Computed changes in a minibinder against a Streptomyces DUF317 domain-containing protein

The target is a DUF317 domain-containing protein from Streptomyces, and the sequence shown may be only one domain of it.

Target: MTVWWPLPKGLDAVLLPAGEWWDAVRVPAYLGEGVLTRLGSASGAVIRDPYGSRLYWLVEPESAQGWSFCEFAAVQVLGEASWVTVPPSSRLHPPGPHWAVPCTPAGSLTPTAALHAALHATITQNLGPRPRPAPPQQAAPSQTAPTQAAPSQERG

Starting binder, 90 residues: SGLDVRVAAGEEGAIRELARIIVADYKAHRIRVDEDELFREIKRQAKKIRKRMPGYSRREQFEALLDFMYDNGVFPSRQLYLDFRAVLAQ

The predicted pose of the binder on its target:
Amino acid sequence: MTVWWPLPKGLDAVLLPAGEWWDAVRVPAYLGEGVLTRLGSASGAVIRDPYGSRLYWLVEPESAQGWSFCEFAAVQVLGEASWVTVPPSSRLHPPGPHWAVPCTPAGSLTPTAALHAALHATITQNLGPRPRPAPPQQAAPSQTAPTQAAPSQERG
Amino acid sequence: SGLDVRVAAGEEGAIRELARIIVADYKAHRIRVDEDELFREIKRQAKKIRKRMPGYSRREQFEALLDFMYDNGVFPSRQLYLDFRAVLAQ
Repeated sequence: MTVWWPLPKGLDAVLLPAGEWWDAVRVPAYLGEGVLTRLGSASGAVIRDPYGSRLYWLVEPESAQGWSFCEFAAVQVLGEASWVTVPPSSRLHPPGPHWAVPCTPAGSLTPTAALHAALHATITQNLGPRPRPAPPQQAAPSQTAPTQAAPSQERG
Repeated sequence: SGLDVRVAAGEEGAIRELARIIVADYKAHRIRVDEDELFREIKRQAKKIRKRMPGYSRREQFEALLDFMYDNGVFPSRQLYLDFRAVLAQ
């Protein structure tokens, strides 16, 4: 199989810069598994990283710029200045980064609008359809793991 | 000591040393990375941080660099990131 970008062919993964051949959309695994299910055959290639508990969709560069998801979804668009560990094409299973959806001759990229719609639907399903009465501050979801607080280093 | 300060200041030898540490950590996990490309990325980001944070200490600048690298997939593992954070706390 031949693709138009340096998909690793050996046994080792390669750290590659985003922004040149594709951007990556990084999604927390609990949301990302739902996104995989919704997209089905419409999904392009997807990297699963069990160590970071994240899934990465490859998309057209700059096509996801300006996306605005709710603050709790932790969706991140990785473009220029970001880097992605790309597993070799043969790596389909853990441990470590592997392809949840492998690259195919049809392509590596997910249509950005389809990914956005699947993300939006999955986020809405997981967070509920309506805002609750406003608390003084958002309750800490699991992503508030840096429950701060050690003020670390304003010294010096 | 002072790898943190020297990297934040843009010292090329220090940036090369940091890149080698990162490459070695990736290699231990069977992940290849181009050391020269990584060196250039770290150097570029350190320079941007110095321009953005001119009134901050070198340690504060290095902390910003570490956080940027971790958030953007340049800095490789949570454990290596935590090790560098522990040095900053000393």

The structures and the binding outcomes described here all come from a structure prediction model; none has been measured.

1. The first variant, Arg32Leu/Glu37Ala/Arg78Glu, ranks better than the starting design and becomes the baseline. Loop residue 32 lies against the target's Asp12 as either arginine or leucine, though the arginine also reaches Val14. Its backbone hydrogen bonds with Ala13 and Leu15 persist, probably because they don't depend on the side chain. Residue 37, on helix 3, only grazes the target's Trp83 before and after, and residue 78 has no steady contact. The contacts don't explain the gain, and the three changes can't be separated.

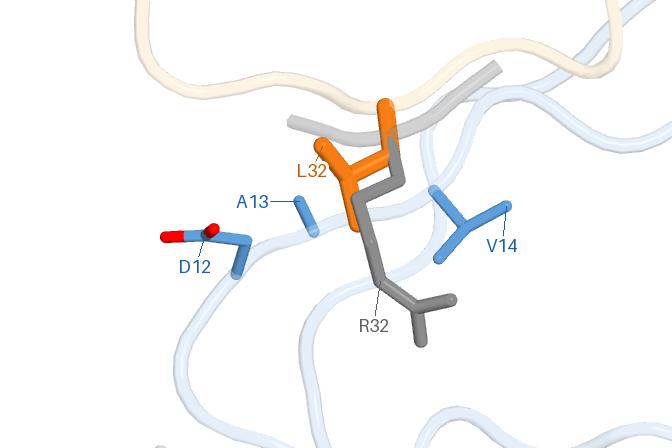
Close-up of Arg32Leu near target residues Asp12, Ala13 and Val14, with the old side chain in gray, the new one in orange and the target in blue. The close-ups each come from a single predicted structure, whose polar contacts are dashed; the text follows the consensus of the predictions, so the two can differ.

2. Leu38Lys/Tyr70Trp/Pro76Ala ranks far worse, and the baseline stands. Leu38, on helix 3, lightly touches the target's Trp83, while Tyr70 and Pro76 have no steady contact. The model finds no placement of this variant that it trusts, so there are no new contacts to compare. A charged lysine in place of a greasy leucine beside a tryptophan is a plausible problem, but the other two changes may share the blame.

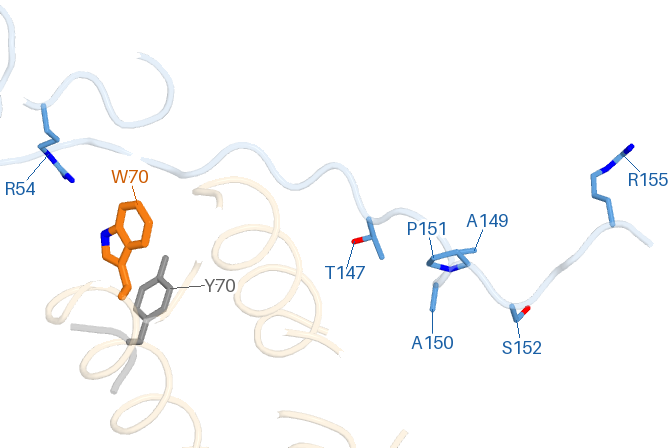
Close-up of Tyr70Trp with target residues Arg54, Thr147, Ala149, Ala150, Pro151, Ser152 and Arg155.

3. Arg30Met/Ala37Thr is far inferior by the score, so the baseline is kept. In the baseline, Arg30, in the loop after helix 2, forms a salt bridge with the target's Asp12. Met30 only skims Asp12 and Ala13. Thr37 does settle against Trp83, but Glu41 loses its contact with Ala81. The likeliest reason for the drop is that uncharged methionine can't replace the salt bridge, though the two changes were made together.

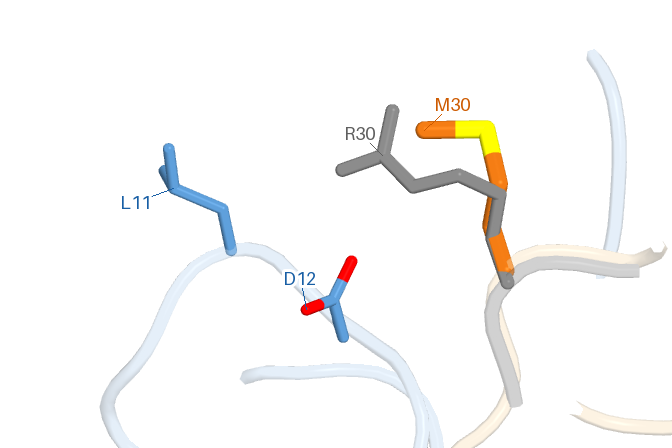
Close-up of Arg30Met with target residues Leu11 and Asp12.

4. With Tyr70Phe/Glu78Met the score hardly moves, and the baseline is unchanged. Tyr70, on helix 4, has no steady contact, whereas Phe70 rests against Glu154 and Arg155 near the target's C-terminal end. Residue 78, on helix 5, touches nothing steadily in either form. The new contacts bring no predicted benefit, perhaps because an aromatic ring gains little from two charged neighbors.

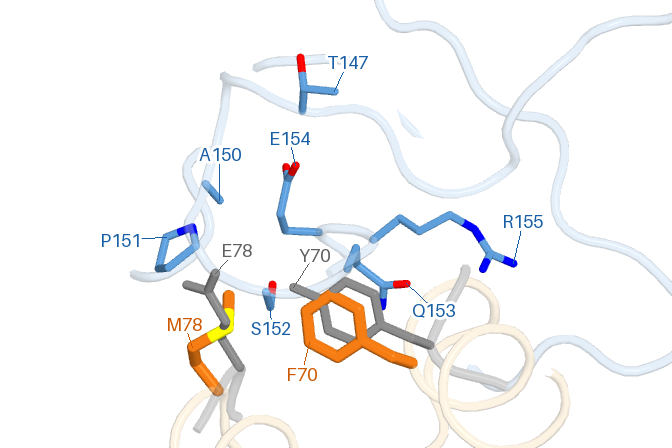
Close-up of Tyr70Phe and Glu78Met with target residues Thr147, Ala150, Pro151, Ser152, Gln153, Glu154 and Arg155.

5. Val33Ala/Asn72His is predicted to improve binding, and it replaces the baseline. In the loop, residue 33 touches the target's Leu15 as valine or alanine. On helix 4, His72 stays against Ser82 and keeps the backbone pairing with Trp83, but loses Asn72's side-chain hydrogen bond to Ser82. Meanwhile Leu38 gains contacts with Leu15 and Trp83, and Ala37 also meets Trp83, while Ile31 gives up Leu15. The added nonpolar contact around Leu38 may account for the gain, but neither change can be credited alone.

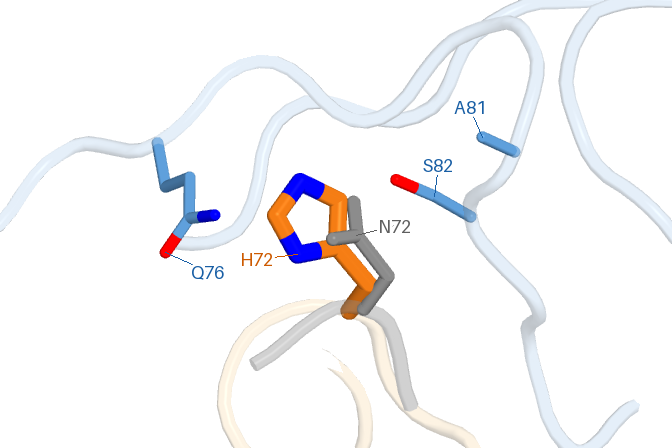
Close-up of Asn72His with target residues Gln76, Ala81 and Ser82.

6. Ile31Leu/Leu38Ile ranks far worse than the baseline, which carries on. Ile31, in the loop, sits against the target's Ala13, Val14 and Thr85; Leu38 sits against Leu15 and Trp83. Both changes keep the side chain's size and greasiness and alter only its branching, yet the model no longer commits to a placement. That suggests a close fit at one or both positions, without showing which.

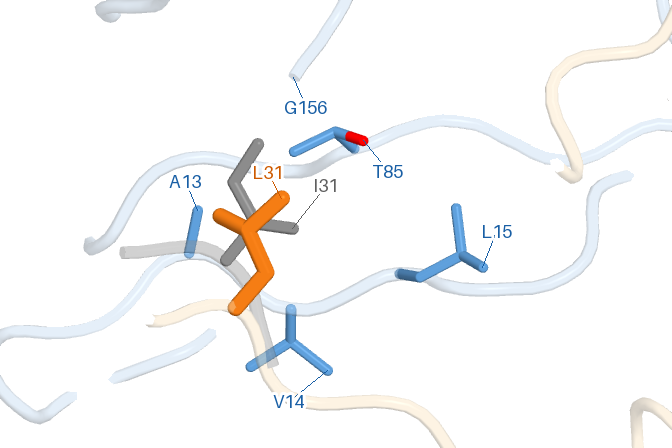
Close-up of Ile31Leu with target residues Ala13, Val14, Leu15, Thr85 and Gly156.

7. Arg30Tyr/His72Tyr is predicted to impair binding severely, and the baseline remains. Tyr30 keeps the backbone hydrogen bond with the target's Ala13 but loses the salt bridge with Asp12. Tyr72 retains both the contact with Ser82 and the backbone pairing with Trp83. The lost charge pairing is the clearest difference and probably contributes, although the larger ring at 72 can't be ruled out.

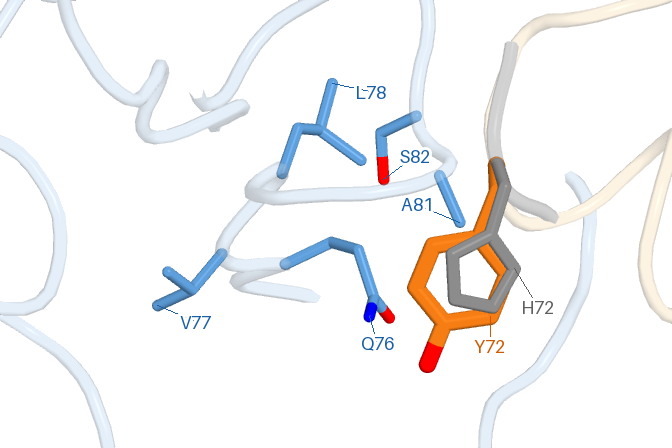
Close-up of His72Tyr, with the old binder laid onto the new pose, and target residues Gln76, Val77, Leu78, Ala81 and Ser82.

8. His29Arg/Glu41Ser/Pro76Asn ranks better and is the new baseline. On helix 3, Glu41 lies against the target's Ala81 and Trp83; Ser41 gives up Ala81 but adds a hydrogen bond to Trp83. Asn76, in the loop before helix 5, forms a hydrogen bond to Thr85 where Pro76 had no steady contact. Residue 29 touches nothing steadily either way. The two new polar contacts are a reasonable explanation, but the changes aren't tested separately.

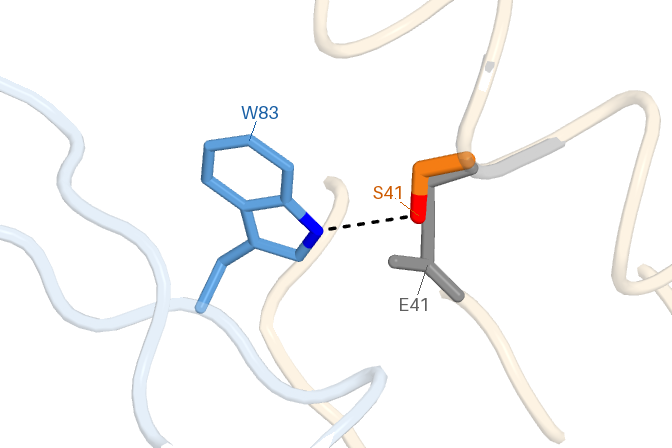
Close-up of Glu41Ser, with the old binder laid onto the new pose, and target residue Trp83.

9. Ile21Leu/Ala33Val/Phe68His is inferior by the score, and the baseline holds. Phe68, on helix 4, rests against the target's Ala81, which His68 scarcely reaches. Val33 still meets Leu15, but Leu38 no longer does. The backbone of Asp71 gains a hydrogen bond to Gln76, and residue 21 has no steady contact in either form. Histidine is more polar than phenylalanine, which may weaken the contact with Ala81, but the cost can't be assigned to one change.

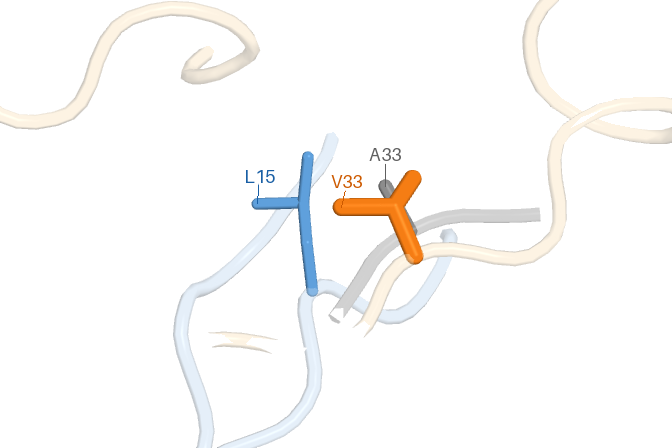
Close-up of Ala33Val with target residue Leu15.

10. Arg30Leu/Ile31Lys/Asp71Glu falls far below the baseline, which is retained. The baseline's Arg30 pairs with the target's Asp12 through a salt bridge and with Ala13 through the backbone. Ile31 lies against Ala13 and Thr85, and the backbone of Asp71 bonds to Arg26. No trustworthy placement emerges for the variant. The changes remove a charge at 30 and put one into a nonpolar contact at 31, a likely double penalty, though it is inferred from chemistry alone.

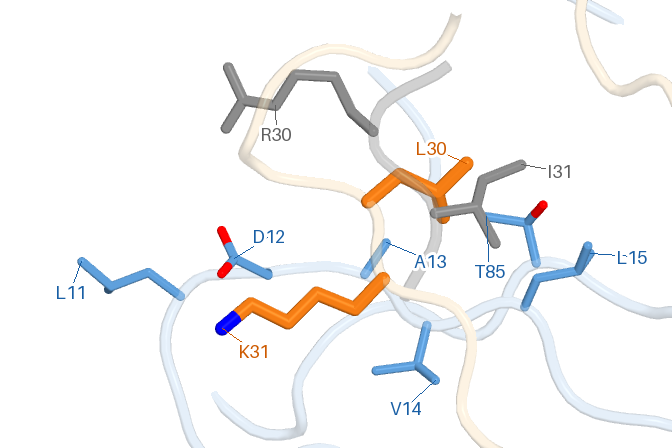
Close-up of Arg30Leu and Ile31Lys with target residues Leu11, Asp12, Ala13, Val14, Leu15 and Thr85.

11. Tyr26Ile/Ile31Met/Glu78Gln is also far worse by the score, leaving the baseline in place. Ile26, on helix 2, still touches the target's Leu15, as Tyr26 does. Met31 keeps Ala13 but loses Thr85. Nearby, Arg30 loses its backbone bond with Ala13, and Ala33 its contact with Leu15. Residue 78 has no steady contact. The weakened loop is the probable reason, but which change loosens it is unclear.

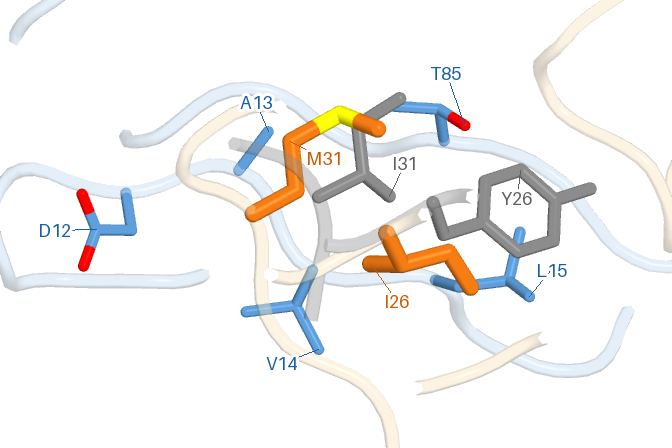
Close-up of Tyr26Ile and Ile31Met with target residues Asp12, Ala13, Val14, Leu15 and Thr85.

12. Asp25Phe/Ala33Val ranks about level with the baseline, which isn't replaced. Residue 25, on helix 2, has no steady contact as aspartate or phenylalanine. Val33 meets the target's Leu15 just as Ala33 does, while Leu38 lets go of it. In partial exchange, the backbone of Asp71 bonds to Gln76 and Ser77 reaches Tyr51. These gains and losses may roughly cancel.

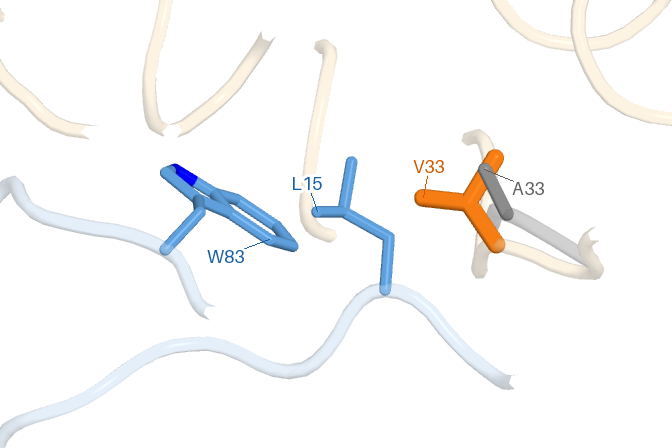
Close-up of Ala33Val with target residues Leu15 and Trp83.

13. Leu38Trp/His72Tyr/Tyr81Ile is predicted to bind much less well, so the baseline stays. Trp38 still touches the target's Leu15 and Trp83. Tyr72 remains against Ser82, now with a hydrogen bond from its own backbone, but the backbone pairing with Trp83 is gone. Residue 81 has no steady contact before or after. Two larger aromatic side chains may force the binder to shift, though the cause can't be pinned to either one.

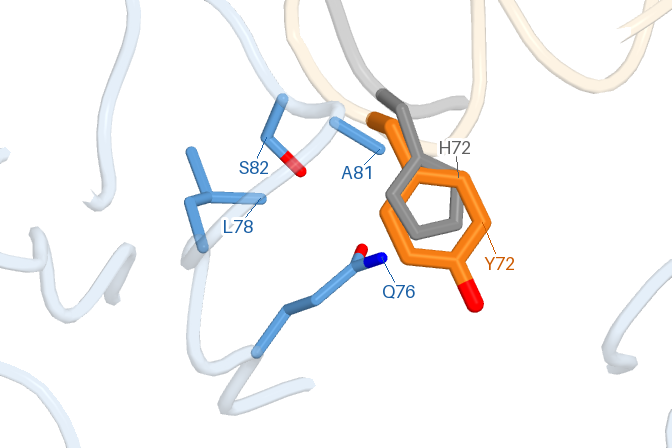
Close-up of His72Tyr with target residues Gln76, Leu78, Ala81 and Ser82.

14. Ala33Val/Asp71Glu makes little difference to the predicted outcome, and the baseline is unchanged. Val33 keeps the contact with the target's Leu15. Glu71 keeps the hydrogen bond to Arg26, presumably because the binder's backbone makes it rather than the side chain. Arg30 loses its backbone bond with Ala13, and Leu38 its contact with Leu15, yet the score barely responds.

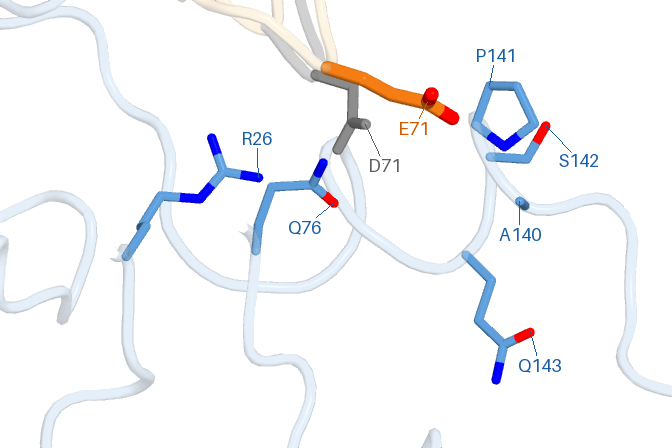
Close-up of Asp71Glu with target residues Arg26, Gln76, Ala140, Pro141, Ser142 and Gln143.

15. Leu32Thr/Ala33Val/Leu82Ala scores about the same as the baseline, which is kept. Thr32 drops Leu32's contacts with the target's Asp12 and Val14 but holds both backbone bonds, with Ala13 and Leu15. Val33 touches Leu15 and also Trp83, and Ile31 gains Val14. Against that, Leu38 loses Leu15 and Val74 loses Trp83. Residue 82 has no steady contact. The preserved backbone bonds may be why the smaller, more polar threonine is tolerated.

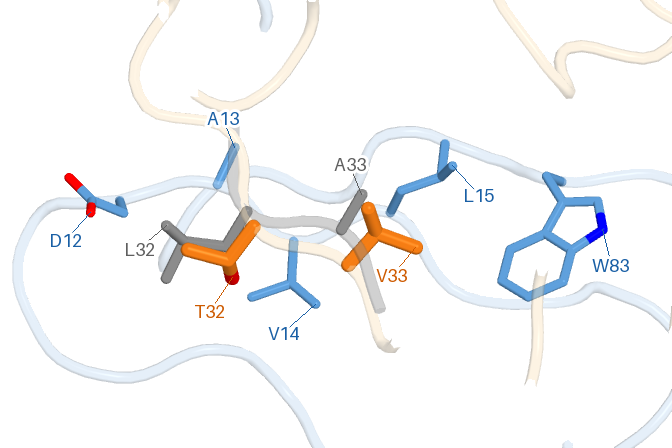
Close-up of Leu32Thr and Ala33Val with target residues Asp12, Ala13, Val14, Leu15 and Trp83.

16. Leu38Asp/Asn76Phe/Leu82Met ranks far worse, and the baseline persists. The changes replace Leu38, which touches the target's Leu15 and Trp83, and Asn76, which has a hydrogen bond to Thr85. Residue 82 has no steady contact in the baseline. The model offers no reliable placement for the variant. A negative charge between two nonpolar target side chains is a likely fault, with the loss of Asn76 a possible second one.

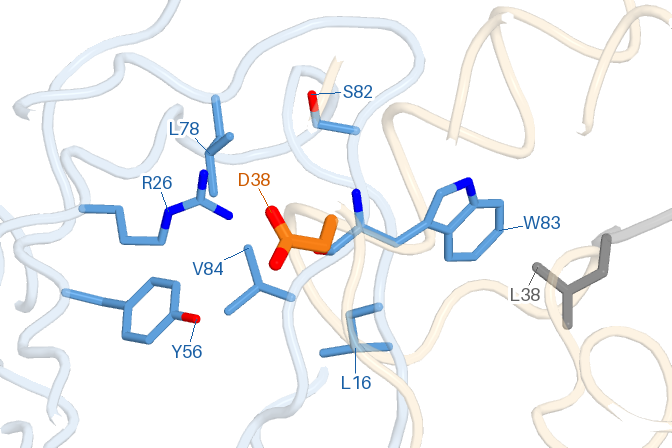
Close-up of Leu38Asp, with the variant laid onto the earlier design's pose, and target residues Leu16, Arg26, Tyr56, Leu78, Ser82, Trp83 and Val84.

17. Ala37Ser/Leu38Thr/His72Leu is far inferior to the baseline, which stays. Thr38 loses the target's Leu15 and only brushes Trp83, although Ser37 now rests against that tryptophan. Leu72 keeps its contact with Ser82 and the backbone pairing with Trp83, but not the side-chain hydrogen bond to Ser82. Phe68 also leaves Ala81. Lost nonpolar contact at 38 and a lost polar one at 72 plausibly add up, in unknown proportion.

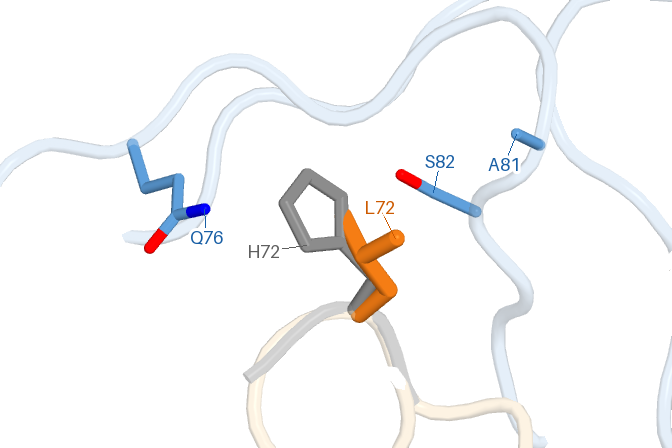
Close-up of His72Leu with target residues Gln76, Ala81 and Ser82.

18. Arg30Val/Ala37Ile/Tyr70Trp is far worse by the score, and the baseline is retained. Val30 still touches the target's Asp12 but has neither the salt bridge nor the backbone bond with Ala13. Ile37 gains Trp83. Trp70 gains Pro146 and a hydrogen bond from its backbone to Gln153, and the backbone of Asp71 bonds to Gln76. These new contacts don't rescue the variant, probably because uncharged valine can't pair with Asp12.

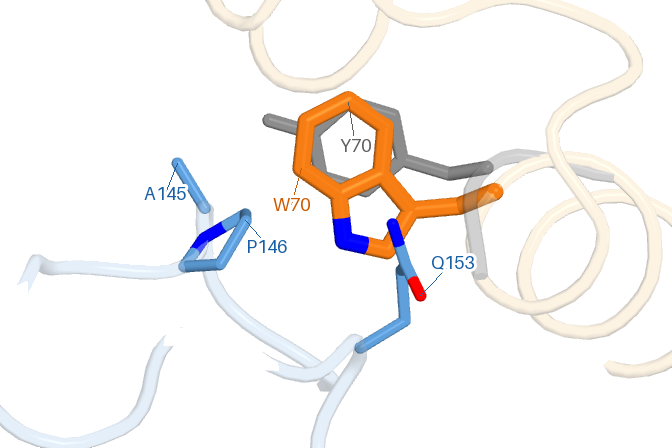
Close-up of Tyr70Trp with target residues Ala145, Pro146 and Gln153.

The overall best is the variant from trial 8, which ranks far better than the starting design.

Final binder: SGLDVRVAAGEEGAIRELARIIVADYKARRILADEDALFRSIKRQAKKIRKRMPGYSRREQFEALLDFMYDHGVFNSEQLYLDFRAVLAQ

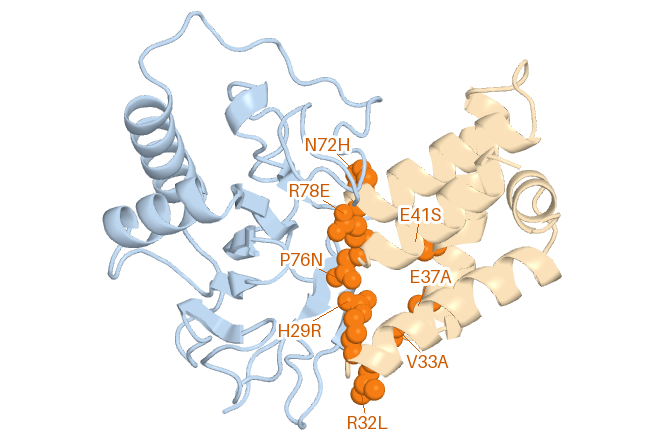
The whole final complex, with the target in pale blue, the binder in pale orange and the side chains that differ from the start as orange spheres.

What this target wants from a binder

The predictions favor a positive charge at binder position 30, facing the target's Asp12. Methionine, tyrosine, leucine and valine there all appear in variants that rank far worse, though always alongside other changes. They also favor isoleucine at 31, against Ala13 and Thr85, and leucine at 38, between Leu15 and Trp83. Every substitute tried at these two positions, even a close relative, belongs to a far worse variant, again never alone.

Other positions are more forgiving. At 32, the backbone bonds with Ala13 and Leu15 survive every side chain whose pose can be read; leucine is in the best design and threonine scores about level. At 33, alanine and valine are nearly interchangeable. Asp71 bonds through its backbone, and glutamate is tolerated there in one of two variants.

Small or medium polar side chains suit the edge of the site: histidine at 72 near Ser82, serine at 41 beside Trp83 and asparagine at 76 near Thr85. All three came in with other changes, so their separate worth is uncertain. Phenylalanine at 68, against Ala81, looks preferable to histidine, with the same caution.

What to avoid, on this evidence, is losing the charge at 30, placing a charged or polar side chain at 38, or putting tyrosine or leucine at 72. Extra contacts far from this core, such as those from position 70, bring no predicted gain.